# Reading a minibinder's interface with an Ixodes translation initiation factor

The target is a putative eukaryotic translation initiation factor from Ixodes.

Target sequence: MKGVISIVSRVVLETPVLCHQGGSGGALSTPEYNSRVKKCLVQFRPLLRNYVKDTESMLDCLAGLEEFVSAYDRYLPSLAGILNWFYDEELLSEDAIIHWFEKQDPSTAEAHTTVRKAVAKFVKWLQEAEEESD

Starting minibinder sequence: MSIEEKEKKKKQLEDVLKILEKYKERGQKEYDKYDEGSEEAEEIKEPIKNLKILYAIFLKLYEDIEKEIKKEKQ

This is the structural model for those sequences.
């Protein structure tokens, strides 16, 4: 299953793009995308639950989410909410999210930094909540 | 893996394939609405390609477990 999960998570996030109602032109607004991606996440949750079970699969999942927002940068603001959904549904652990957030990748440093900045507040709050609960 | 567990996994794969087929069909219909080379058509090419890749992966998994079940019943 290695590598497959990154394709799954990317496809889940791409699916709302395929659903242009009424054939009206233009990309989905961020609020419209957020509503549709939430429905897609719920629909795919049984699949995600079945295959995202260990740290390796969680990191693959995160890689696919990152690939999506790198390709569709207008939806970069949606990523924090998507990560929160994955955390709340217990599909992504705090440890996996922090490991992904802190990972260094010099080959894509600019894109890597942009994605991390977009979710930095969420990750900080996640880290502070875990420290208080421990 | 028991035969009962394989049948359950096969059913799960069938359900996934049905969902993916639905979105593949919808994606193709959406693509067909737009002129070739338009911005709208280009925006959805990559999502359609990725859906087809994922469908092929899960179809292979389904075919493999179907073959295992068939062999064990024979």
């Amino acid at each position: 299953m290695k590598g497959v999960i990154s394709i799954v998570s990317r496809v889940v996030l791409e699916t709302p793009v395929l659903c242009h109602q009424g054939g009206s032109g233009g990309a989905l607004s961020t609020p419209e995308y957020n509503s549709r991606v939430k429905k897609c996440l719920v629909q795919f949750r049984p699949l995600l639950r079945n295959y995202v079970k260990d740290t390796e699969s969680m990191l693959d999942c995160l890689a696919g989410l990152e690939e999506f927002v790198s390709a569709y940068d207008r939806y970069l603001p949606s990523l924090a909410g998507i990560l929160n959904w994955f955390y709340d549904e217990e599909l992504l652990s705090e440890d996996a999210i922090i490991h992904w957030f802190e990972k260094q990748d010099p080959s894509t440093a600019e894109a890597h930094t942009t994605v991390r900045k977009a979710v930095a507040k969420f990750v900080k709050w996640l880290q502070e909540a875990e420290e208080e609960s421990d | 893996m028991s035969i009962e567990e394989k049948e359950k996994k096969k059913k799960q794969l069938e359900d996934v394939l049905k969902i993916l087929e639905k979105y593949k069909e919808r994606g193709q219909k959406e693509y067909d609405k737009y002129d070739e080379g338009s911005e709208e058509a280009e925006e959805i090419k990559e999502p359609i390609k990725n859906l087809k890749i994922l469908y092929a992966i899960f179809l292979k998994l389904y075919e493999d477990i179907e073959k295992e079940i068939k062999k064990e019943k024979q």

Every structure and every effect on binding described here is a computed prediction, not a measurement.

## The binder's second helix and the end of its first

The predicted effect of changing binder asparagine 50 to arginine is much stronger binding. On the binder's second helix, Asn50 hydrogen-bonds to target Glu14. Arginine makes that a salt bridge and lies against target Ile7, Arg10 and Val11, gains that seem to outweigh the nearby positive charge of Arg10. This design becomes the current lead.

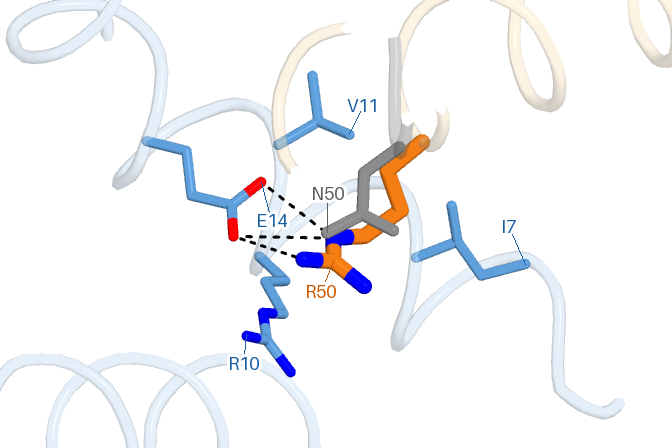
Binder asparagine 50 to arginine, with the old side chain gray, the new one orange, and target Ile7, Arg10, Val11 and Glu14 blue. Each close-up shows one of several predicted models, with close polar atoms joined by dashes; the text follows the consensus of the predictions, so the two can differ.

The binder with leucine 54 changed to glutamine is predicted to fall far short of the current lead. Leu54 rests on target Ile7, Val8 and Val11. With glutamine, the binder sits differently, and the new side chain meets target Phe44 and hydrogen-bonds to Thr15. A polar amide probably suits the original hydrophobic patch poorly.

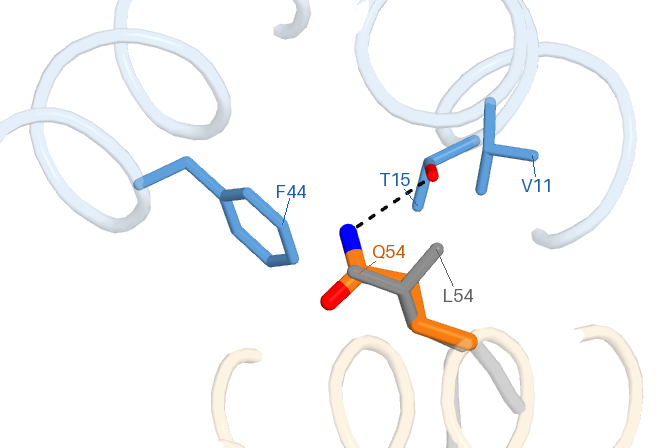
Binder leucine 54 to glutamine, with the old binder overlaid on the new pose, beside target Val11, Thr15 and Phe44.

The glutamate 30 to methionine variant is expected to bind the target worse. Late in the binder's first helix, this position trades target Leu18 for Cys19 and Gln21. Elsewhere, binder Glu43 loses its salt bridge to target Arg74, which may contribute to the cost. The edit is dropped.

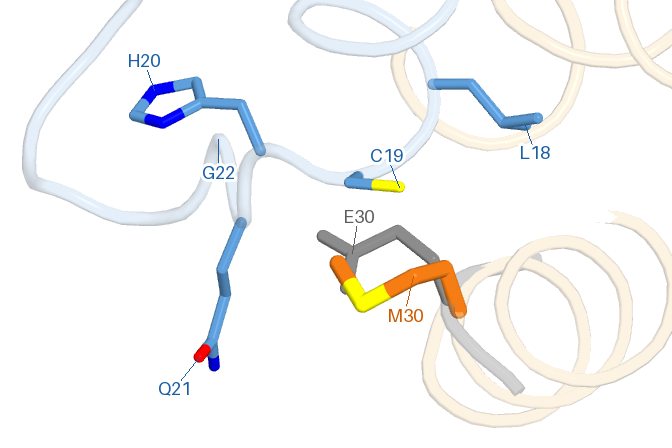
Binder glutamate 30 to methionine, beside target Leu18 through Gly22.

Changing binder glutamine 12 to threonine together with arginine 50 to histidine is predicted to weaken binding greatly. Gln12 only grazes target Asn50, whereas binder Arg50 supplies packing and the salt bridge to target Glu14. The edited binder cannot be placed reliably. Histidine, shorter and mostly uncharged, is a plausible cause, but the two edits cannot be separated.

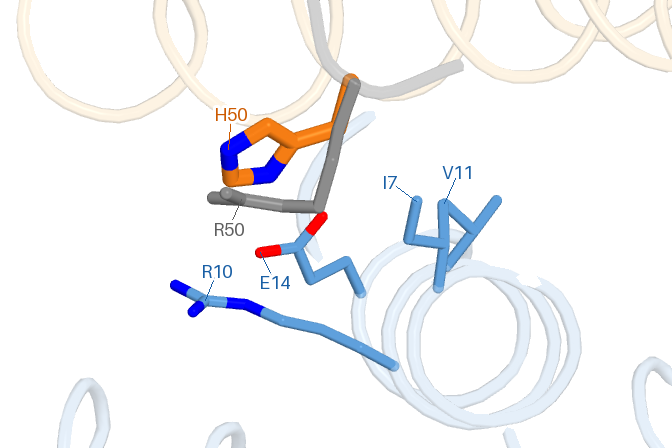
Binder arginine 50 to histidine, with target Ile7, Arg10, Val11 and Glu14.

## The first helix along target Gln43 to Asn50

The binder with isoleucine 19 changed to leucine is predicted to outbind the current lead. Ile19 touches target Phe44, while leucine reaches Gln43 as well. The two side chains are equal in size, so branching farther from the backbone may fit this surface better; leucine also tends to favor helices. The edit joins Arg50 in the current lead.

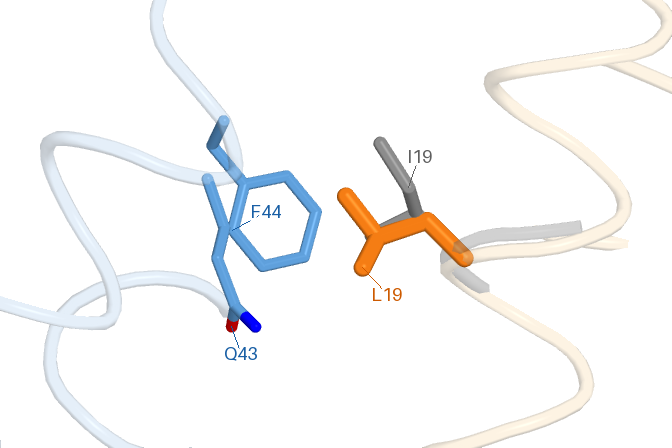
Binder isoleucine 19 to leucine, beside target Gln43 and Phe44.

The glutamine 12 to asparagine variant is expected to bind about equally well. In the current lead, binder Gln12 hydrogen-bonds to target Asn50, which the shorter asparagine hardly reaches. That bond appears to contribute little, perhaps because water can replace it. Gln12 stays.

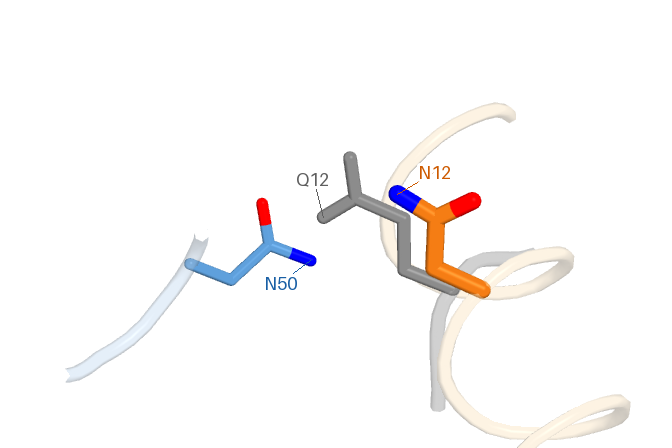
Binder glutamine 12 to asparagine, beside target Asn50.

## The second helix along target Val4 to Leu18

The predicted effect of changing binder isoleucine 57 to threonine is weaker binding. Both side chains rest against target Val4, but threonine is smaller and carries a hydroxyl group. It presumably offers the valine less hydrophobic surface, so keeping a contact need not mean keeping its value.

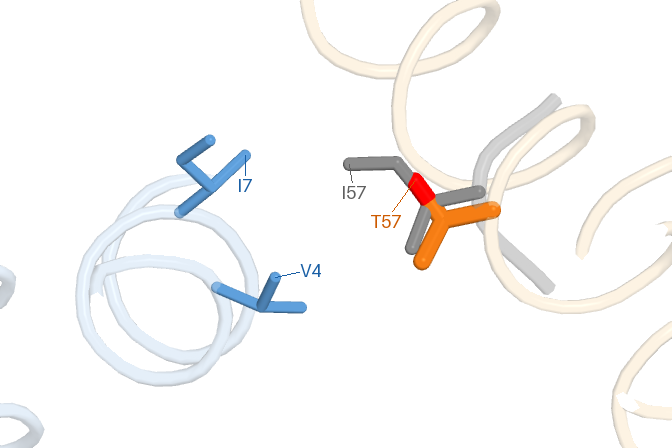
Binder isoleucine 57 to threonine, with target Val4 and Ile7.

The binder with leucine 51 changed to glutamine is expected to underperform the current lead by a wide margin. Leu51 lies against target Val11 and Leu18, and the glutamine design has no dependable bound arrangement. One reading is that a flexible polar side chain cannot supply the nonpolar surface these neighbors prefer.

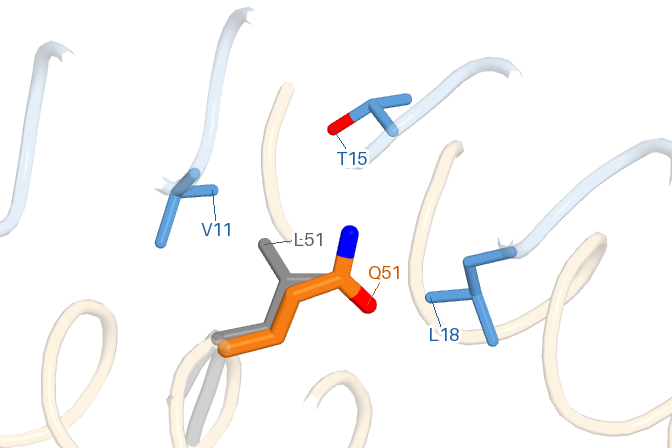
Binder leucine 51 to glutamine, with target Val11, Thr15 and Leu18.

The glutamate 43 to leucine variant is predicted to bind about as well as the current lead. Binder Glu43 only brushes target Tyr72. Leucine settles against target Val17, which binder Ile44 now touches too. The added packing brings no evident benefit, and the edit is not kept.

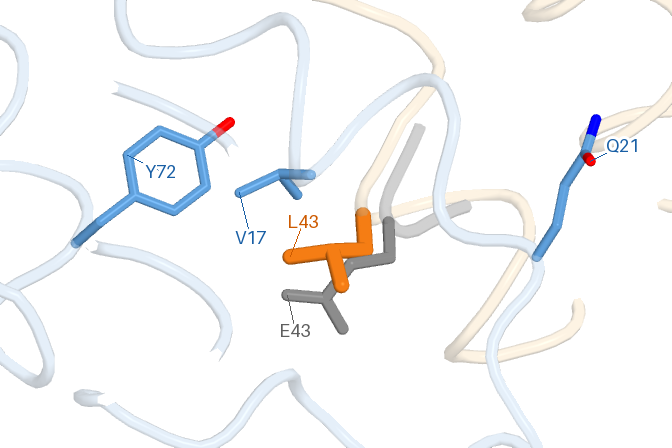
Binder glutamate 43 to leucine, with target Val17, Gln21 and Tyr72.

Changing binder proline 47 to arginine is expected to make binding much weaker. The compact proline ring sits against target Glu14 and Leu18. With arginine, the binder's placement becomes uncertain, so its contacts cannot be read. There may be no room here for a long, charged side chain.

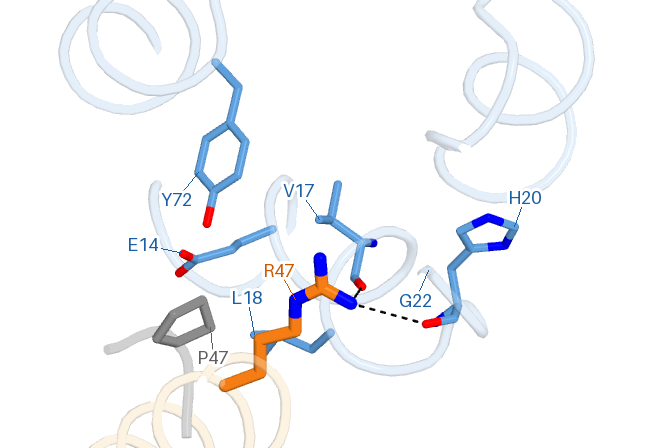
Binder proline 47 to arginine, with target residues including Glu14, Val17 and Leu18.

The binder with glutamate 43 changed to aspartate is predicted to underperform the current lead. Aspartate keeps the negative charge on a shorter side chain, and both residues just skim target Tyr72. The contacts do not explain this loss.

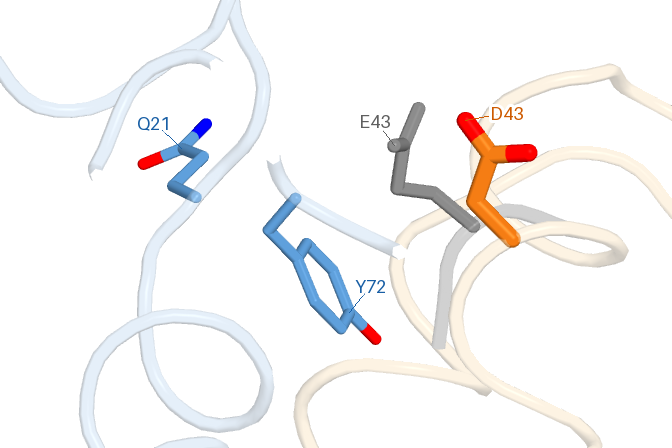
Binder glutamate 43 to aspartate, beside target Gln21 and Tyr72.

## Around target Phe44 and Cys19

The leucine 19 to phenylalanine variant is expected to bind far worse. The ring keeps leucine's partners, target Gln43 and Phe44, and adds Thr15 and Cys40; binder Gln12 and Val16 gain contacts too. However, binder Tyr23 loses its hydrogen bond to target Gln43 and its packing against Phe44, and binder Ile44 leaves target Leu18. The extra bulk seems to displace contacts worth more than those it adds.

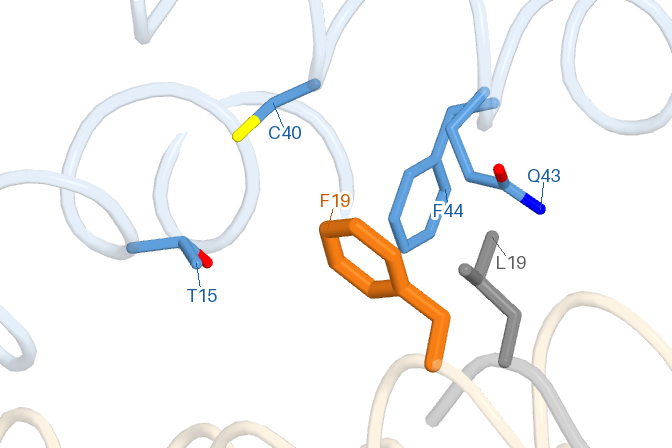
Binder leucine 19 to phenylalanine, with target Thr15, Cys40, Gln43 and Phe44.

With binder leucine 19 changed to valine and leucine 54 to methionine, the computed effect is much weaker binding. Valine still touches target Gln43 and Phe44. Methionine keeps target Val8 and Val11 but swaps Ile7 for Phe44, and binder Leu61 gains target Tyr51. Both replacements are hydrophobic, which suggests that shape matters, though neither can be blamed individually.

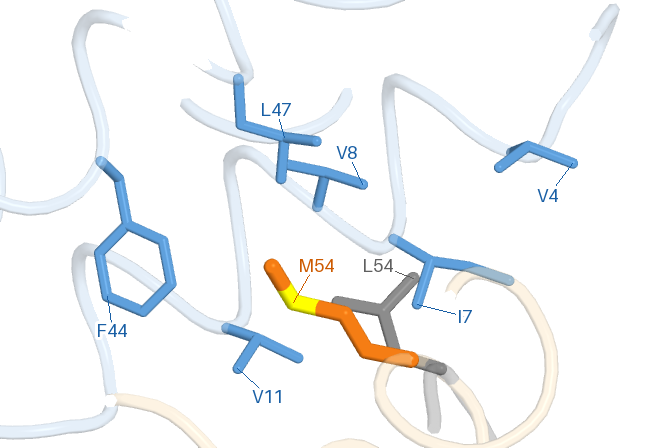
Binder leucine 54 to methionine, with target residues including Ile7, Val8, Val11 and Phe44.

The binder with arginine 26 changed to glutamine is predicted to match the current lead. Either side chain leans on target Cys19, so this first-helix contact apparently does not need a positive charge. Arg26 remains.

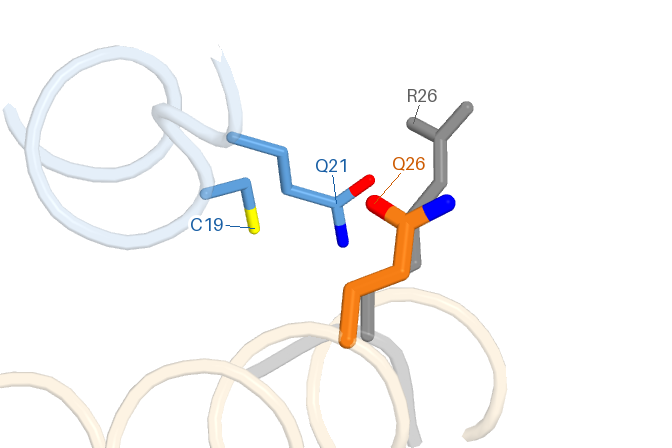
Binder arginine 26 to glutamine, beside target Cys19 and Gln21.

The variant combining leucine 19 to alanine with leucine 51 to tyrosine is expected to bind far worse. In the current lead, Leu19 covers target Gln43 and Phe44, and binder Leu51 covers target Val11 and Leu18. Neither replacement holds a consistent contact. The binder shifts, pulling its Tyr23 off target Phe44 and its Phe58 off target Tyr51. This design alone cannot say which edit is responsible.

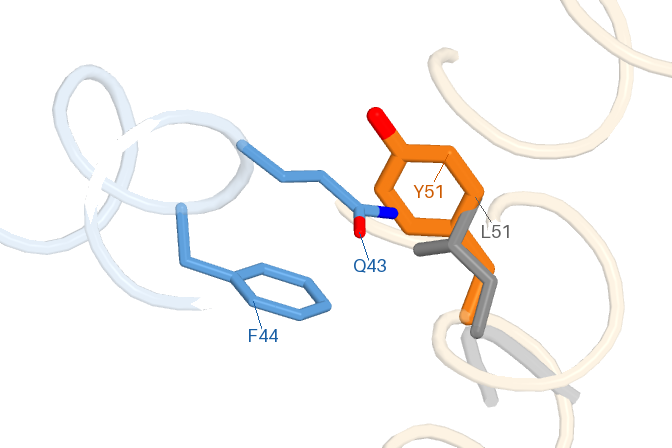
Binder leucine 51 to tyrosine, with the old binder overlaid on the new pose and target Gln43 and Phe44 drawn.

## The two ends of the interface and its middle

Changing binder glutamate 30 to asparagine and leucine 61 to methionine is predicted to strengthen binding. Where Glu30 rests on target Leu18, asparagine hydrogen-bonds to the backbone of Leu18 and Cys19. At the other end, methionine lies against target Met1 and Tyr51, which leucine scarcely reaches. Binder Tyr34 also gains a hydrogen bond to the backbone of target Gly22, and binder Glu43 and Ile44 meet target Val17. Either edit or both could be responsible, and both enter the current lead.

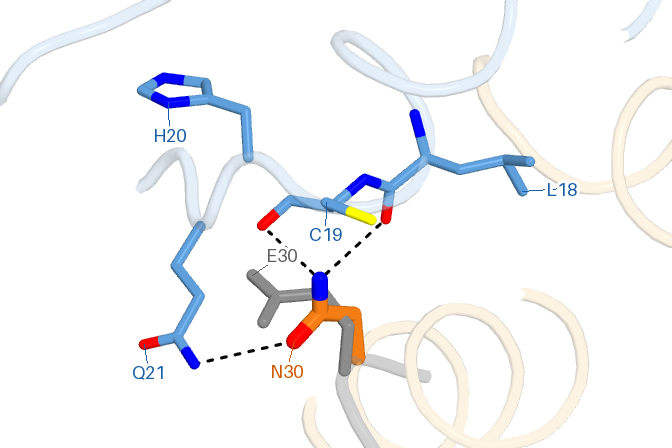
Binder glutamate 30 to asparagine, with target Leu18, Cys19, His20 and Gln21.

The binder with leucine 51 changed to tyrosine, now as a single edit, is expected to match the current lead. Leu51 by now touches target Val11 and Leu18 only lightly. Tyrosine packs against both and hydrogen-bonds to target Thr15, but binder Pro47 loses target Leu18 and binder Met61 loses target Met1. These changes may cancel, and leucine stays. The result casts suspicion on alanine 19 in the earlier pair, although the current lead has changed since then.

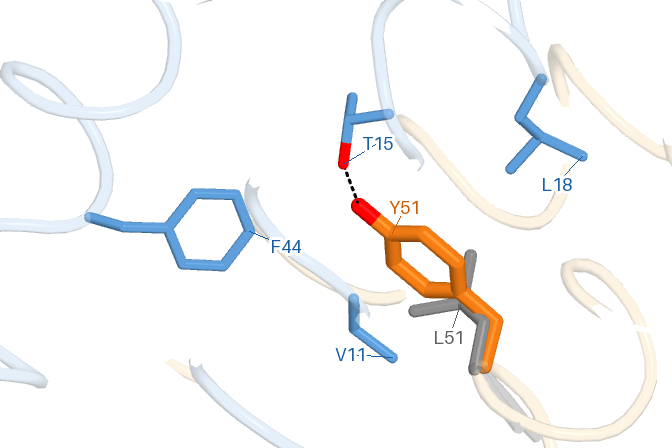
Binder leucine 51 to tyrosine, with target Val11, Thr15, Leu18 and Phe44.

The variant with lysine 9 to tyrosine and glycine 27 to isoleucine, both on the first helix, is predicted to bind worse. Two glancing contacts become closer: tyrosine packs against and hydrogen-bonds to target Tyr51, and isoleucine covers target Leu18 and Cys19. Yet binder Tyr23 loses target Cys19, binder Tyr34 its bond to target Gly22, and binder Glu43 its contact with target Val17. The added bulk may disturb neighboring contacts, though neither edit is tested alone. Both are dropped.

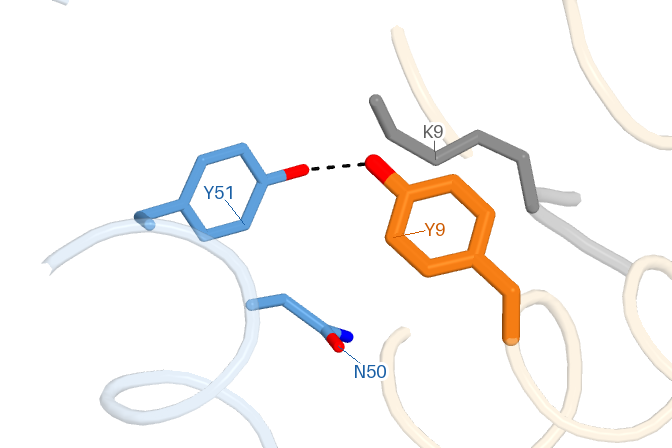
Binder lysine 9 to tyrosine, beside target Asn50 and Tyr51.

## The whole interface

The best design overall carries asparagine 50 to arginine, isoleucine 19 to leucine, glutamate 30 to asparagine and leucine 61 to methionine. Its interface is modelled with confidence, and it is predicted to bind far better than the starting design.

Final sequence: MSIEEKEKKKKQLEDVLKLLEKYKERGQKNYDKYDEGSEEAEEIKEPIKRLKILYAIFLKMYEDIEKEIKKEKQ

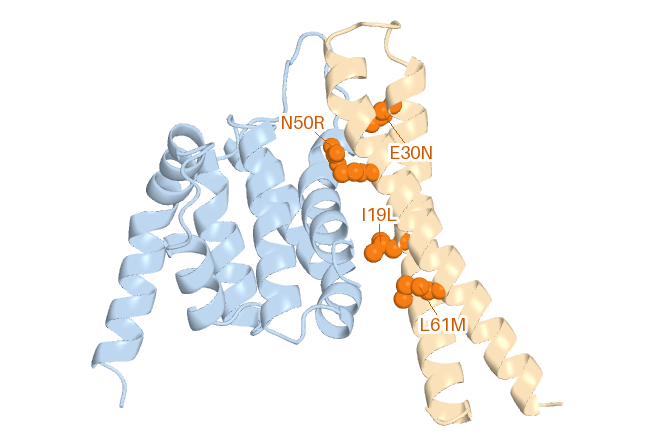
The final complex, with the target pale blue, the binder pale orange, and side chains that differ from the start as orange spheres.

The predictions favor a closely fitted hydrophobic core. On the binder's second helix, that means leucine at 54 against target Ile7, Val8 and Val11, isoleucine at 57 against target Val4, and compact proline at 47. Binder position 51 keeps leucine, though the final design also tolerates tyrosine there. On the first helix, leucine is the best residue tried at 19, facing target Gln43 and Phe44. Binder Val16, Leu20, Tyr23, Ile44 and Phe58 also line the interface, although no edit tests them.

Around that core, the predictions favor arginine at binder position 50, paired with target Glu14. They also favor binder Asn30 and Met61 taken together, one bonding to the target's backbone and the other packing against target Met1 and Tyr51. The binder tolerates asparagine at 12, glutamine at 26 and leucine at 43.

The predictions argue against glutamine at binder positions 51 and 54, threonine at 57, arginine at 47, phenylalanine at 19, methionine at 30 and aspartate at 43. More broadly, they disfavor added bulk that gains new contacts at the expense of those binder Tyr23 already makes.